# Design review: a nanobody against ribonuclease VapC

Target, bacterial ribonuclease VapC: MSEEASWWVDANVLLRFLTNDPPELAERASRLLEKAERDKVPLRVHSVVVAEIVWVLQSFYGRSKGEISGALIPLLEHRALRPESAGDVIRALETMTSSNVDFADALLAGTARSQGGGVASFDKDFRKLDVQWREPD

Starting nanobody, numbered sequentially along the chain: QVQLVETGGGLVQPGGSLRLSCAASGFSLSLYIMGWARQVPGKGLEWVSRITLSGSTDYQDSVKGRFTISRDNAKSTVYLQMNSLKPEDTAVYYCAKAVWGGLEDYNLWGQGTQVTVSS

A model of the two together, with the target as the first chain:
């Protein structure tokens, strides 16, 4: 119903809210989220946006994987937002922390597993992940 | 107007209890980690307790088992139940809002409420 007229939020809007940097944009971002909650019309979040947010928080803001998952999981579960593939994204955030792997690898592993597939990768971190993994020859 | 207002402080004997309230206005409480910090006389500001969006709680070791943080998003209010109070709990208690749990991450503070545990 609202899917055809739904609004999607980019990484920058959520990053302003998460970082309060700068404070004036964070306030505007928070009002957008409050409106979505109040109106019961959640903003959509693409998984690529989540990946960008994780990367920026780690690389630019120095947040740990645990801090990131601890902030992002409750936010993505909040009624102001409706992420694409929410179950896969949240599991990937959990796996990133519990197995100490990059979010993108966790998401790829989870996606492949959910479809009965495997991952071809040179990254030995896939040994830590519950997915069929093969290093190319 | 965005603000936090603490109430419920006062004078109490050691072993007593107080319940602090923090009324939020001008923003949705549900989007934030809420916390309590205190300014102990002669010391700096220290965090006491925090509660996440999902209701998970965390406490400074010195108050674990004695203090309980809770939130009521519908009433836009955060609480700190303080039991078995000790003289070293004497402080000005501040309510604060954050996205992250570090003390430096809190970006809105209340004016504080005095708690005095005498003798």
């Amino acid at each position: 119903m609202s899917e055809e007229a739904s609004w999607w939020v980019d990484a920058n809007v959520l990053l302003r809210f998460l970082t309060n940097d700068p404070p004036e944009l964070a306030e505007r971002a928070s009002r957008l989220l409050e409106k979505a909650e109040r109106d019961k019309v959640p903003l959509r979040v693409h998984s690529v946006v989540v990946a960008e947010i994780v990367w920026v928080l780690q690389s630019f803001y120095g947040r740990s994987k645990g801090e990131i998952s601890g902030a992002l999981i409750p936010l993505l579960e909040h009624r102001a937002l409706r992420p694409e593939s929410a179950g896969d994204v949240i599991r990937a955030l959990e796996t990133m922390t519990s197995s100490n792997v990059d979010f993108a690898d966790a998401l790829l592993a989870g996606t492949a597993r959910s479809q009965g597939g495997g991952v071809a990768s040179f990254d030995k971190d896939f040994r830590k992940l519950d997915v069929q993994w093969r290093e190319p020859d | 107007q965005v603000q936090l207002v603490e109430t419920g402080g006062g004078l109490v004997q050691p072993g007593g209890s107080l319940r602090l309230s923090c009324a939020a206005s001008g923003f949705s409480l549900s989007l934030y980690i809420m916390g309590w910090a205190r300014q102990v006389p002669g010391k700096g500001l220290e965090w006491v307790s925090r509660i996440t969006l999902s209701g998970s709680t965390d406490y400074q070791d010195s108050v674990k088992g004695r203090f309980t943080i809770s939130r009521d998003n519908a009433k836009s209010t955060v609480y700190l139940q303080m039991n078995s109070l000790k003289p070293e709990d004497t402080a000005v208690y501040y309510c604060a809002k954050a996205v992250w749990g570090g003390l430096e991450d809190y970006n809105l503070w209340g004016q504080g409420t005095q708690v005095t545990v005498s003798s």

All structures and binding outcomes here are computed predictions, not measurements.

## CDR1 and CDR3 around target F17, L18 and R63

Round 1 makes L31Y and D105E. Binder L31 rests against target F17, L33, E34 and H78, while D105 forms a salt bridge with target R63. Modelled binding drops sharply from the starting design, which remains the parent sequence. No reliable pose emerges, though either larger side chain could crowd its site.

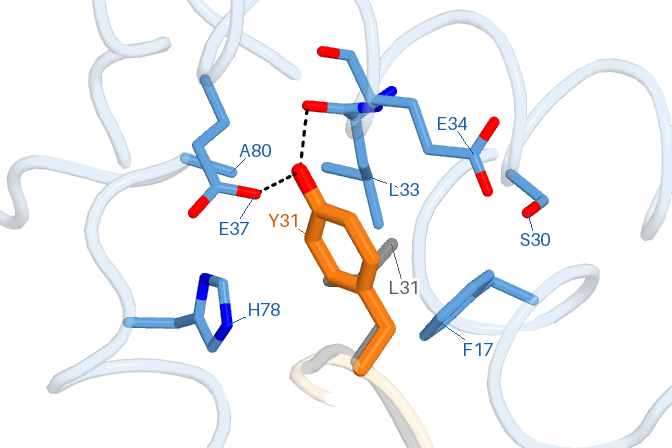
L31Y near target F17, L33, E34 and H78, with the old side chain gray, the new one orange and target residues blue. The close-ups each come from a single predicted structure, whose polar contacts are dashed; a bond that most other predictions lack is treated as absent in the text.

Round 2 combines V99M and W100Y. Binder V99 touches target F17 and L18; W100 hydrogen-bonds to the target L18 backbone and contacts L18, L57, R63, E67, I68 and A71. The prediction is a gain, and both changes carry forward. M99 keeps valine's partners, Y100 retains only target R63, E67 and A71, and binder Y32 gains a hydrogen bond to target S30. Methionine may fill the nonpolar patch better beside a smaller ring.

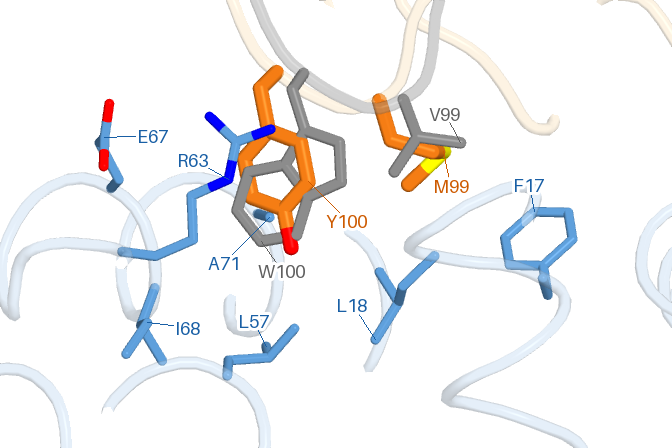
W100Y and V99M among target F17, L18, R63, E67 and A71.

Round 3 makes M99V, at target F17 and L18, and N107D, where asparagine grazes target N20. Predicted recognition is poorer than in the parent sequence. V99 now touches target N20 instead, D107 has no stable partner, and Y100 loses target E67. Either the shorter side chain or the added charge could be responsible.

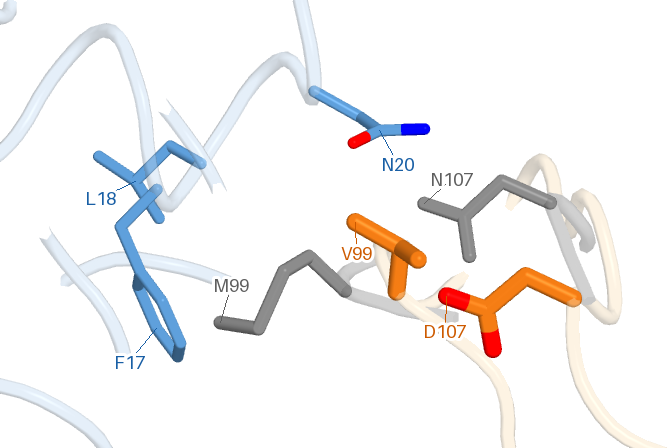
M99V and N107D beside target F17, L18 and N20.

Round 4 brings S30H, Y32L and N107D. Binder S30 hydrogen-bonds to target E37 and H78, Y32 contacts target F17 and S30, and N107 brushes target N20. If tested, this variant is expected to fall far behind the parent sequence. Its placement is uncertain, perhaps because CDR1 hydrogen bonds are disturbed.

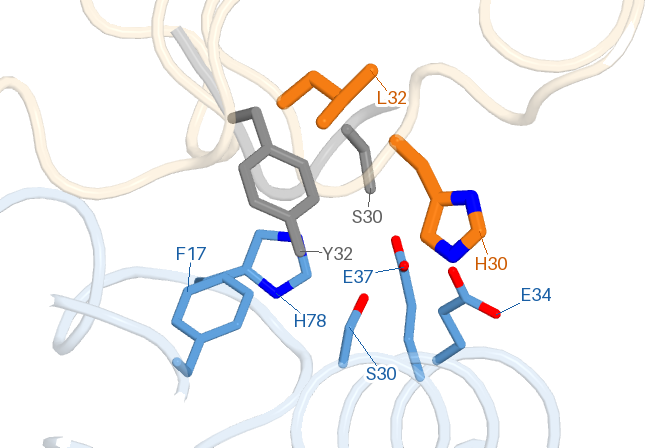
S30H and Y32L near target F17, S30, E37 and H78.

Round 5 pairs Y100W with D105R. Binder Y100 lies against target R63, E67 and A71; D105 bridges to target R63, close to the like-charged E67. Computed binding falls steeply. W100 regains its bond to the target L18 backbone, while R105 bridges to target E67 but presses against R63. Repulsion between the arginines may outweigh the new bonds.

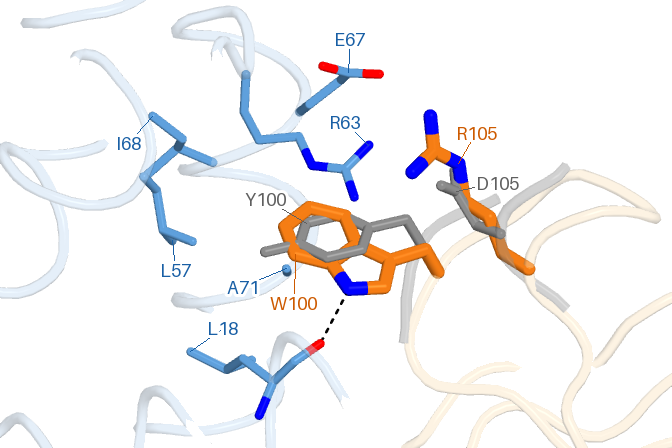
Y100W and D105R with target L18, L57, R63 and E67.

## CDR2 and its neighbouring loops

Round 6 makes T52N, M99V and N107D. Binder T52 has no lasting contact, M99 covers target F17 and L18, and N107 skims target N20. The predicted result is a large loss, with no dependable pose. Only T52N separates this from round 3, so it appears harmful in this combination, although the contacts do not explain why.

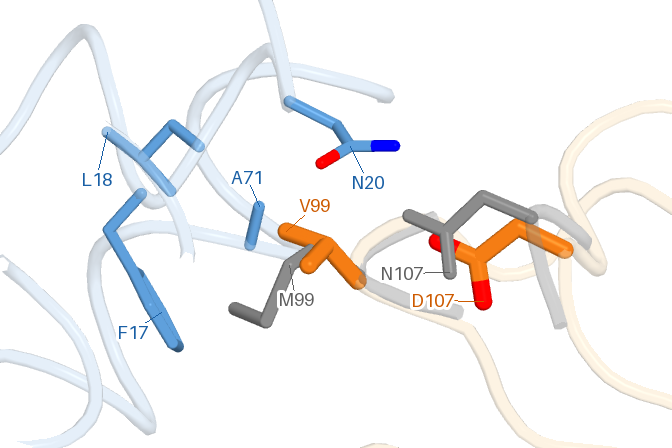
M99V and N107D near target F17, L18, N20 and A71.

Round 7 joins F27N and L53M. Binder F27 lightly touches target E34, and L53 sits on target P74 and L75. Modelled recognition is much poorer than in the parent sequence, and the binding geometry is unresolved. A polar residue at 27 might unsettle CDR1, or methionine might fit less snugly than leucine.

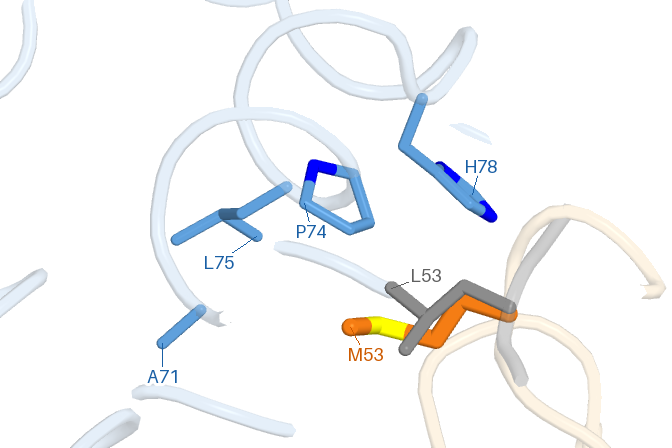
L53M beside target P74, L75 and H78.

## Binder position 30 and CDR3

Round 8 introduces S30G and Y100I. The serine bonds to target E37 and H78, and the tyrosine meets target R63, E67 and A71. In a test, the variant is expected to trail the parent sequence badly. It has no trustworthy pose; losing the serine hydroxyl, the aromatic ring or both could account for that.

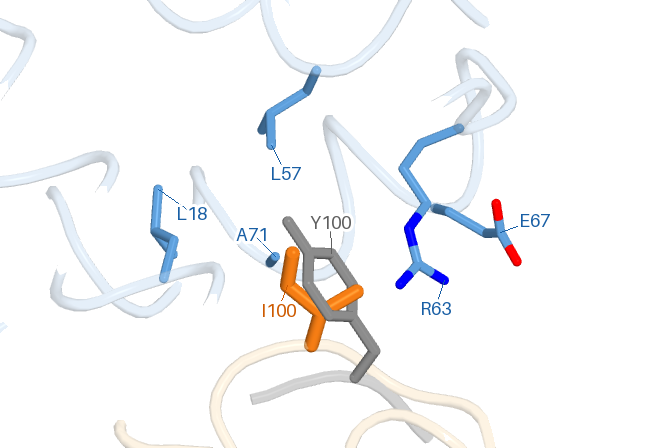
Y100I among target L18, L57, R63, E67 and A71.

Round 9 tries S30Y and N107H, replacing the serine at target E37 and H78 and the asparagine near target N20. Predicted binding drops heavily. The complex is too uncertain to assign contacts, but tyrosine may be too bulky for the serine's site.

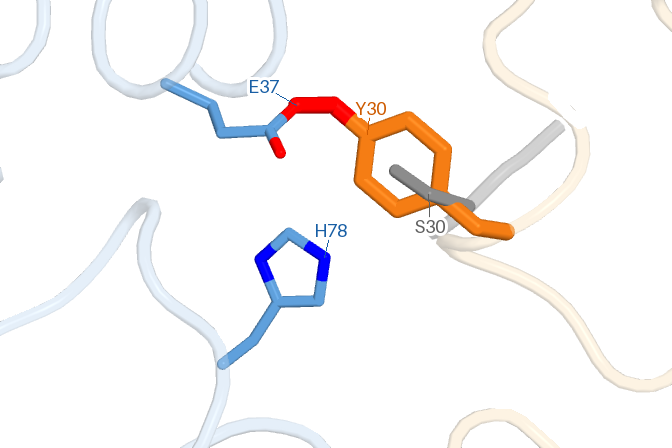
S30Y beside target E37 and H78.

Round 10 makes M99T and Y100F. Binder M99 contacts target F17 and L18, and Y100 contacts target R63, E67 and A71. The computed call is a gain, making this the parent sequence. T99 keeps methionine's partners and hydrogen-bonds to the target L18 backbone, while F100 adds target L18 and L57. Binder G26 gains a backbone hydrogen bond to target R31, and Y32 loses its bond to target S30. The pair plausibly divides the work W100 once did, with threonine satisfying the backbone and phenylalanine covering the leucines.

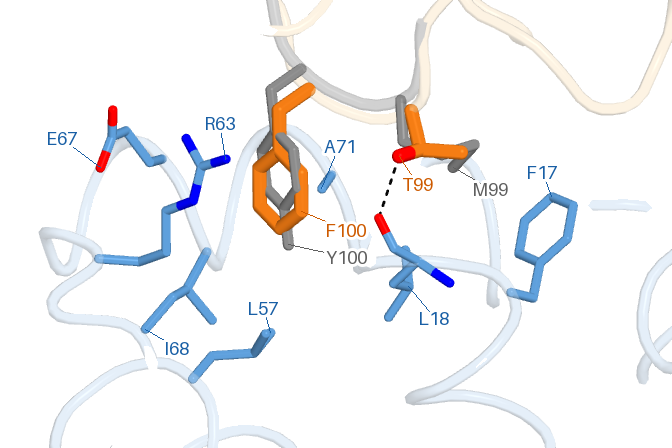
Y100F and M99T with target F17, L18, L57 and R63.

## CDR1 along target R31, E34, E37 and H78

Round 11 combines F27L and S30G. Binder F27 grazes target R31 and E34, and S30 bonds to target E37 and H78. Predicted recognition is weaker than in the parent sequence. L27 still brushes target E34, but G30 keeps only a backbone bond to target H78. Binder G26 and S28 also lose their bonds to target R31 and E37, respectively, although Y32 regains target S30. The loop's polar network appears to loosen.

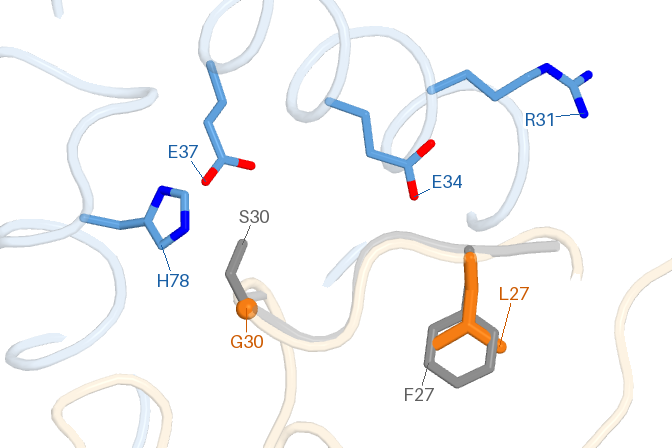
S30G and F27L near target R31, E34, E37 and H78.

Round 12 makes S28R, S30K and F100M. Between them, the serines hydrogen-bond to target E34, E37 and H78, while F100 spans target L18, L57, R63, E67 and A71. If tested, this variant is predicted to finish far behind the parent sequence. No clear pose forms, suggesting that long basic side chains may not fit despite the nearby acids, or that the ring is missed.

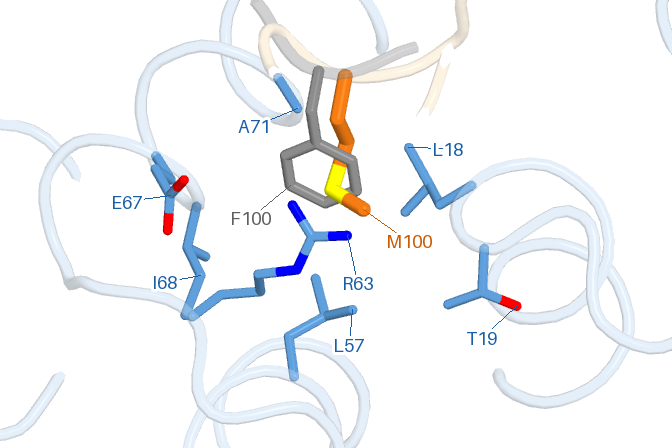
F100M among target L18, L57, R63, E67 and A71.

Round 13 introduces S30Y, L31Y and F100Y. Binder S30 bonds to target E37 and H78, L31 touches target F17, L33 and H78, and F100 occupies the patch around target L18 and L57. Modelled binding falls sharply, leaving no credible placement. Crowding in CDR1 is one possible cause.

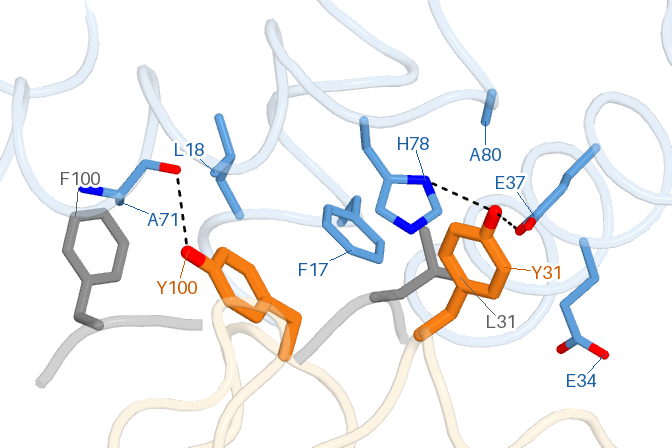
L31Y and F100Y near target F17, L18, A71 and H78.

## Around the rim of the interface

Round 14 pairs G26A with D105E. The binder G26 backbone bonds to target R31, and D105 bridges to target R63 near E67. The prediction is a loss. E105 preserves the bridge, but A26 makes no stable contact. Glycine may allow a backbone shape that alanine disfavors, though the longer acid could also contribute.

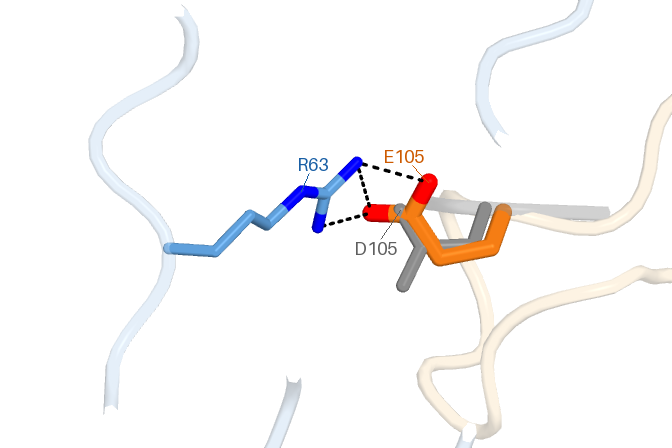
D105E beside target R63.

Round 15 makes F27I, Y32W and T52D. Binder F27 skims target R31 and E34, Y32 rests on target F17, and T52 has no consistent partner. Predicted recognition improves, and all three changes enter the parent sequence. W32 contacts target F17 and S30, I27 grazes target E34, and D52 just reaches target P74. The broader ring may improve packing, but its contribution is not isolated.

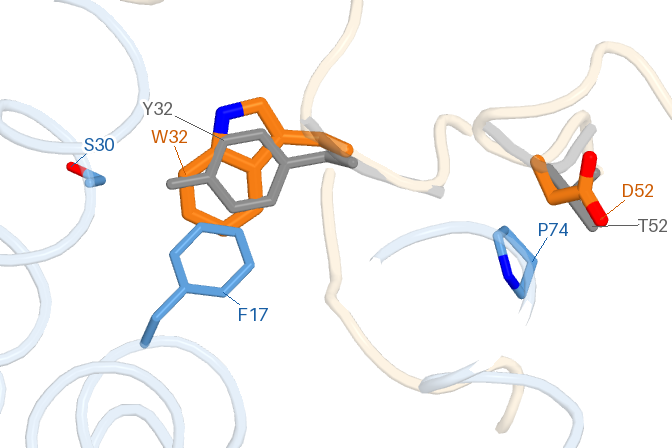
Y32W and T52D with target F17, S30 and P74.

## Contacts at target N20, E37 and H78

Round 16 combines S30Y and N107Q. Binder S30 bonds to target E37 and H78, and N107 now rests against target N20. In a test, the variant is expected to come out far below the parent sequence. Its pose is undetermined, again consistent with limited room at binder position 30.

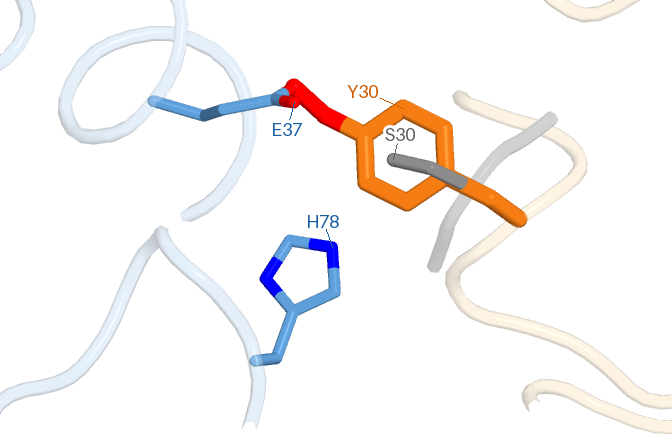
S30Y near target E37 and H78.

Round 17 tries S30A, F100Y and N107S. The serine bonds to target E37 and H78, the phenylalanine covers the patch around target L18 and L57, and the asparagine meets target N20. Computed binding drops steeply, with no reliable pose. Alanine cannot make serine's side-chain bonds, though the other changes may share responsibility.

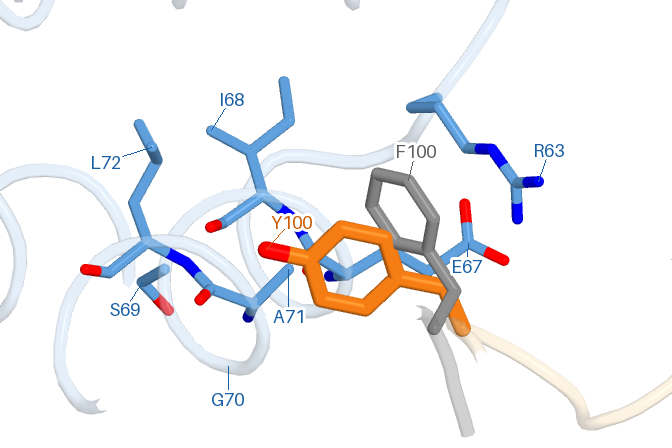
F100Y, with the variant overlaid on the parent sequence's pose, near target R63, E67 and A71.

## The whole interface

The best design comes from round 15 and carries F27I, Y32W, T52D, V99T and W100F. Its modelled interface is confident, and its predicted binding is far better than that of the start.

Final nanobody: QVQLVETGGGLVQPGGSLRLSCAASGISLSLWIMGWARQVPGKGLEWVSRIDLSGSTDYQDSVKGRFTISRDNAKSTVYLQMNSLKPEDTAVYYCAKATFGGLEDYNLWGQGTQVTVSS

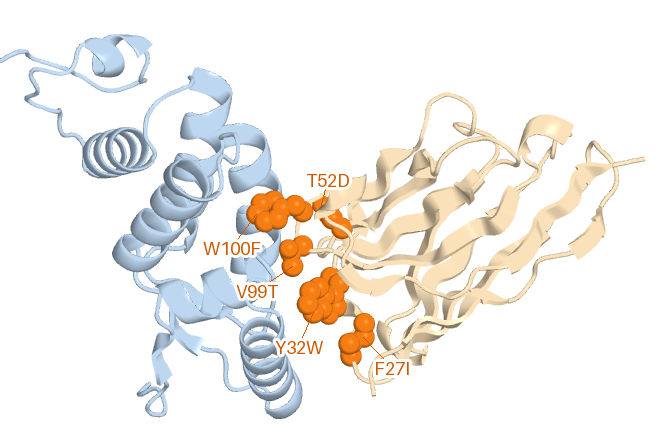
The final complex, with the target pale blue, the binder pale orange and side chains that differ from the start as orange spheres.

Because changes come in groups, preferences at single positions are inferences. In CDR1, the predictions favor small hydrogen-bonding serines at 28 and 30 facing target E34, E37 and H78, leucine at 31 against target L33, and a large aromatic at 32 on target F17. They also favor keeping glycine at 26 and, in CDR2, leucine at 53 on target P74 and L75.

In CDR3, they favor threonine at 99 for the target L18 backbone, phenylalanine at 100 across target L18, L57 and A71, aspartate at 105 opposite target R63, and asparagine at 107 on target N20. They argue against tyrosine at 31, a nonaromatic residue at 100 and a positive charge at 105. The most repeated warning concerns binder S30: every variant that replaces it is predicted to bind less well.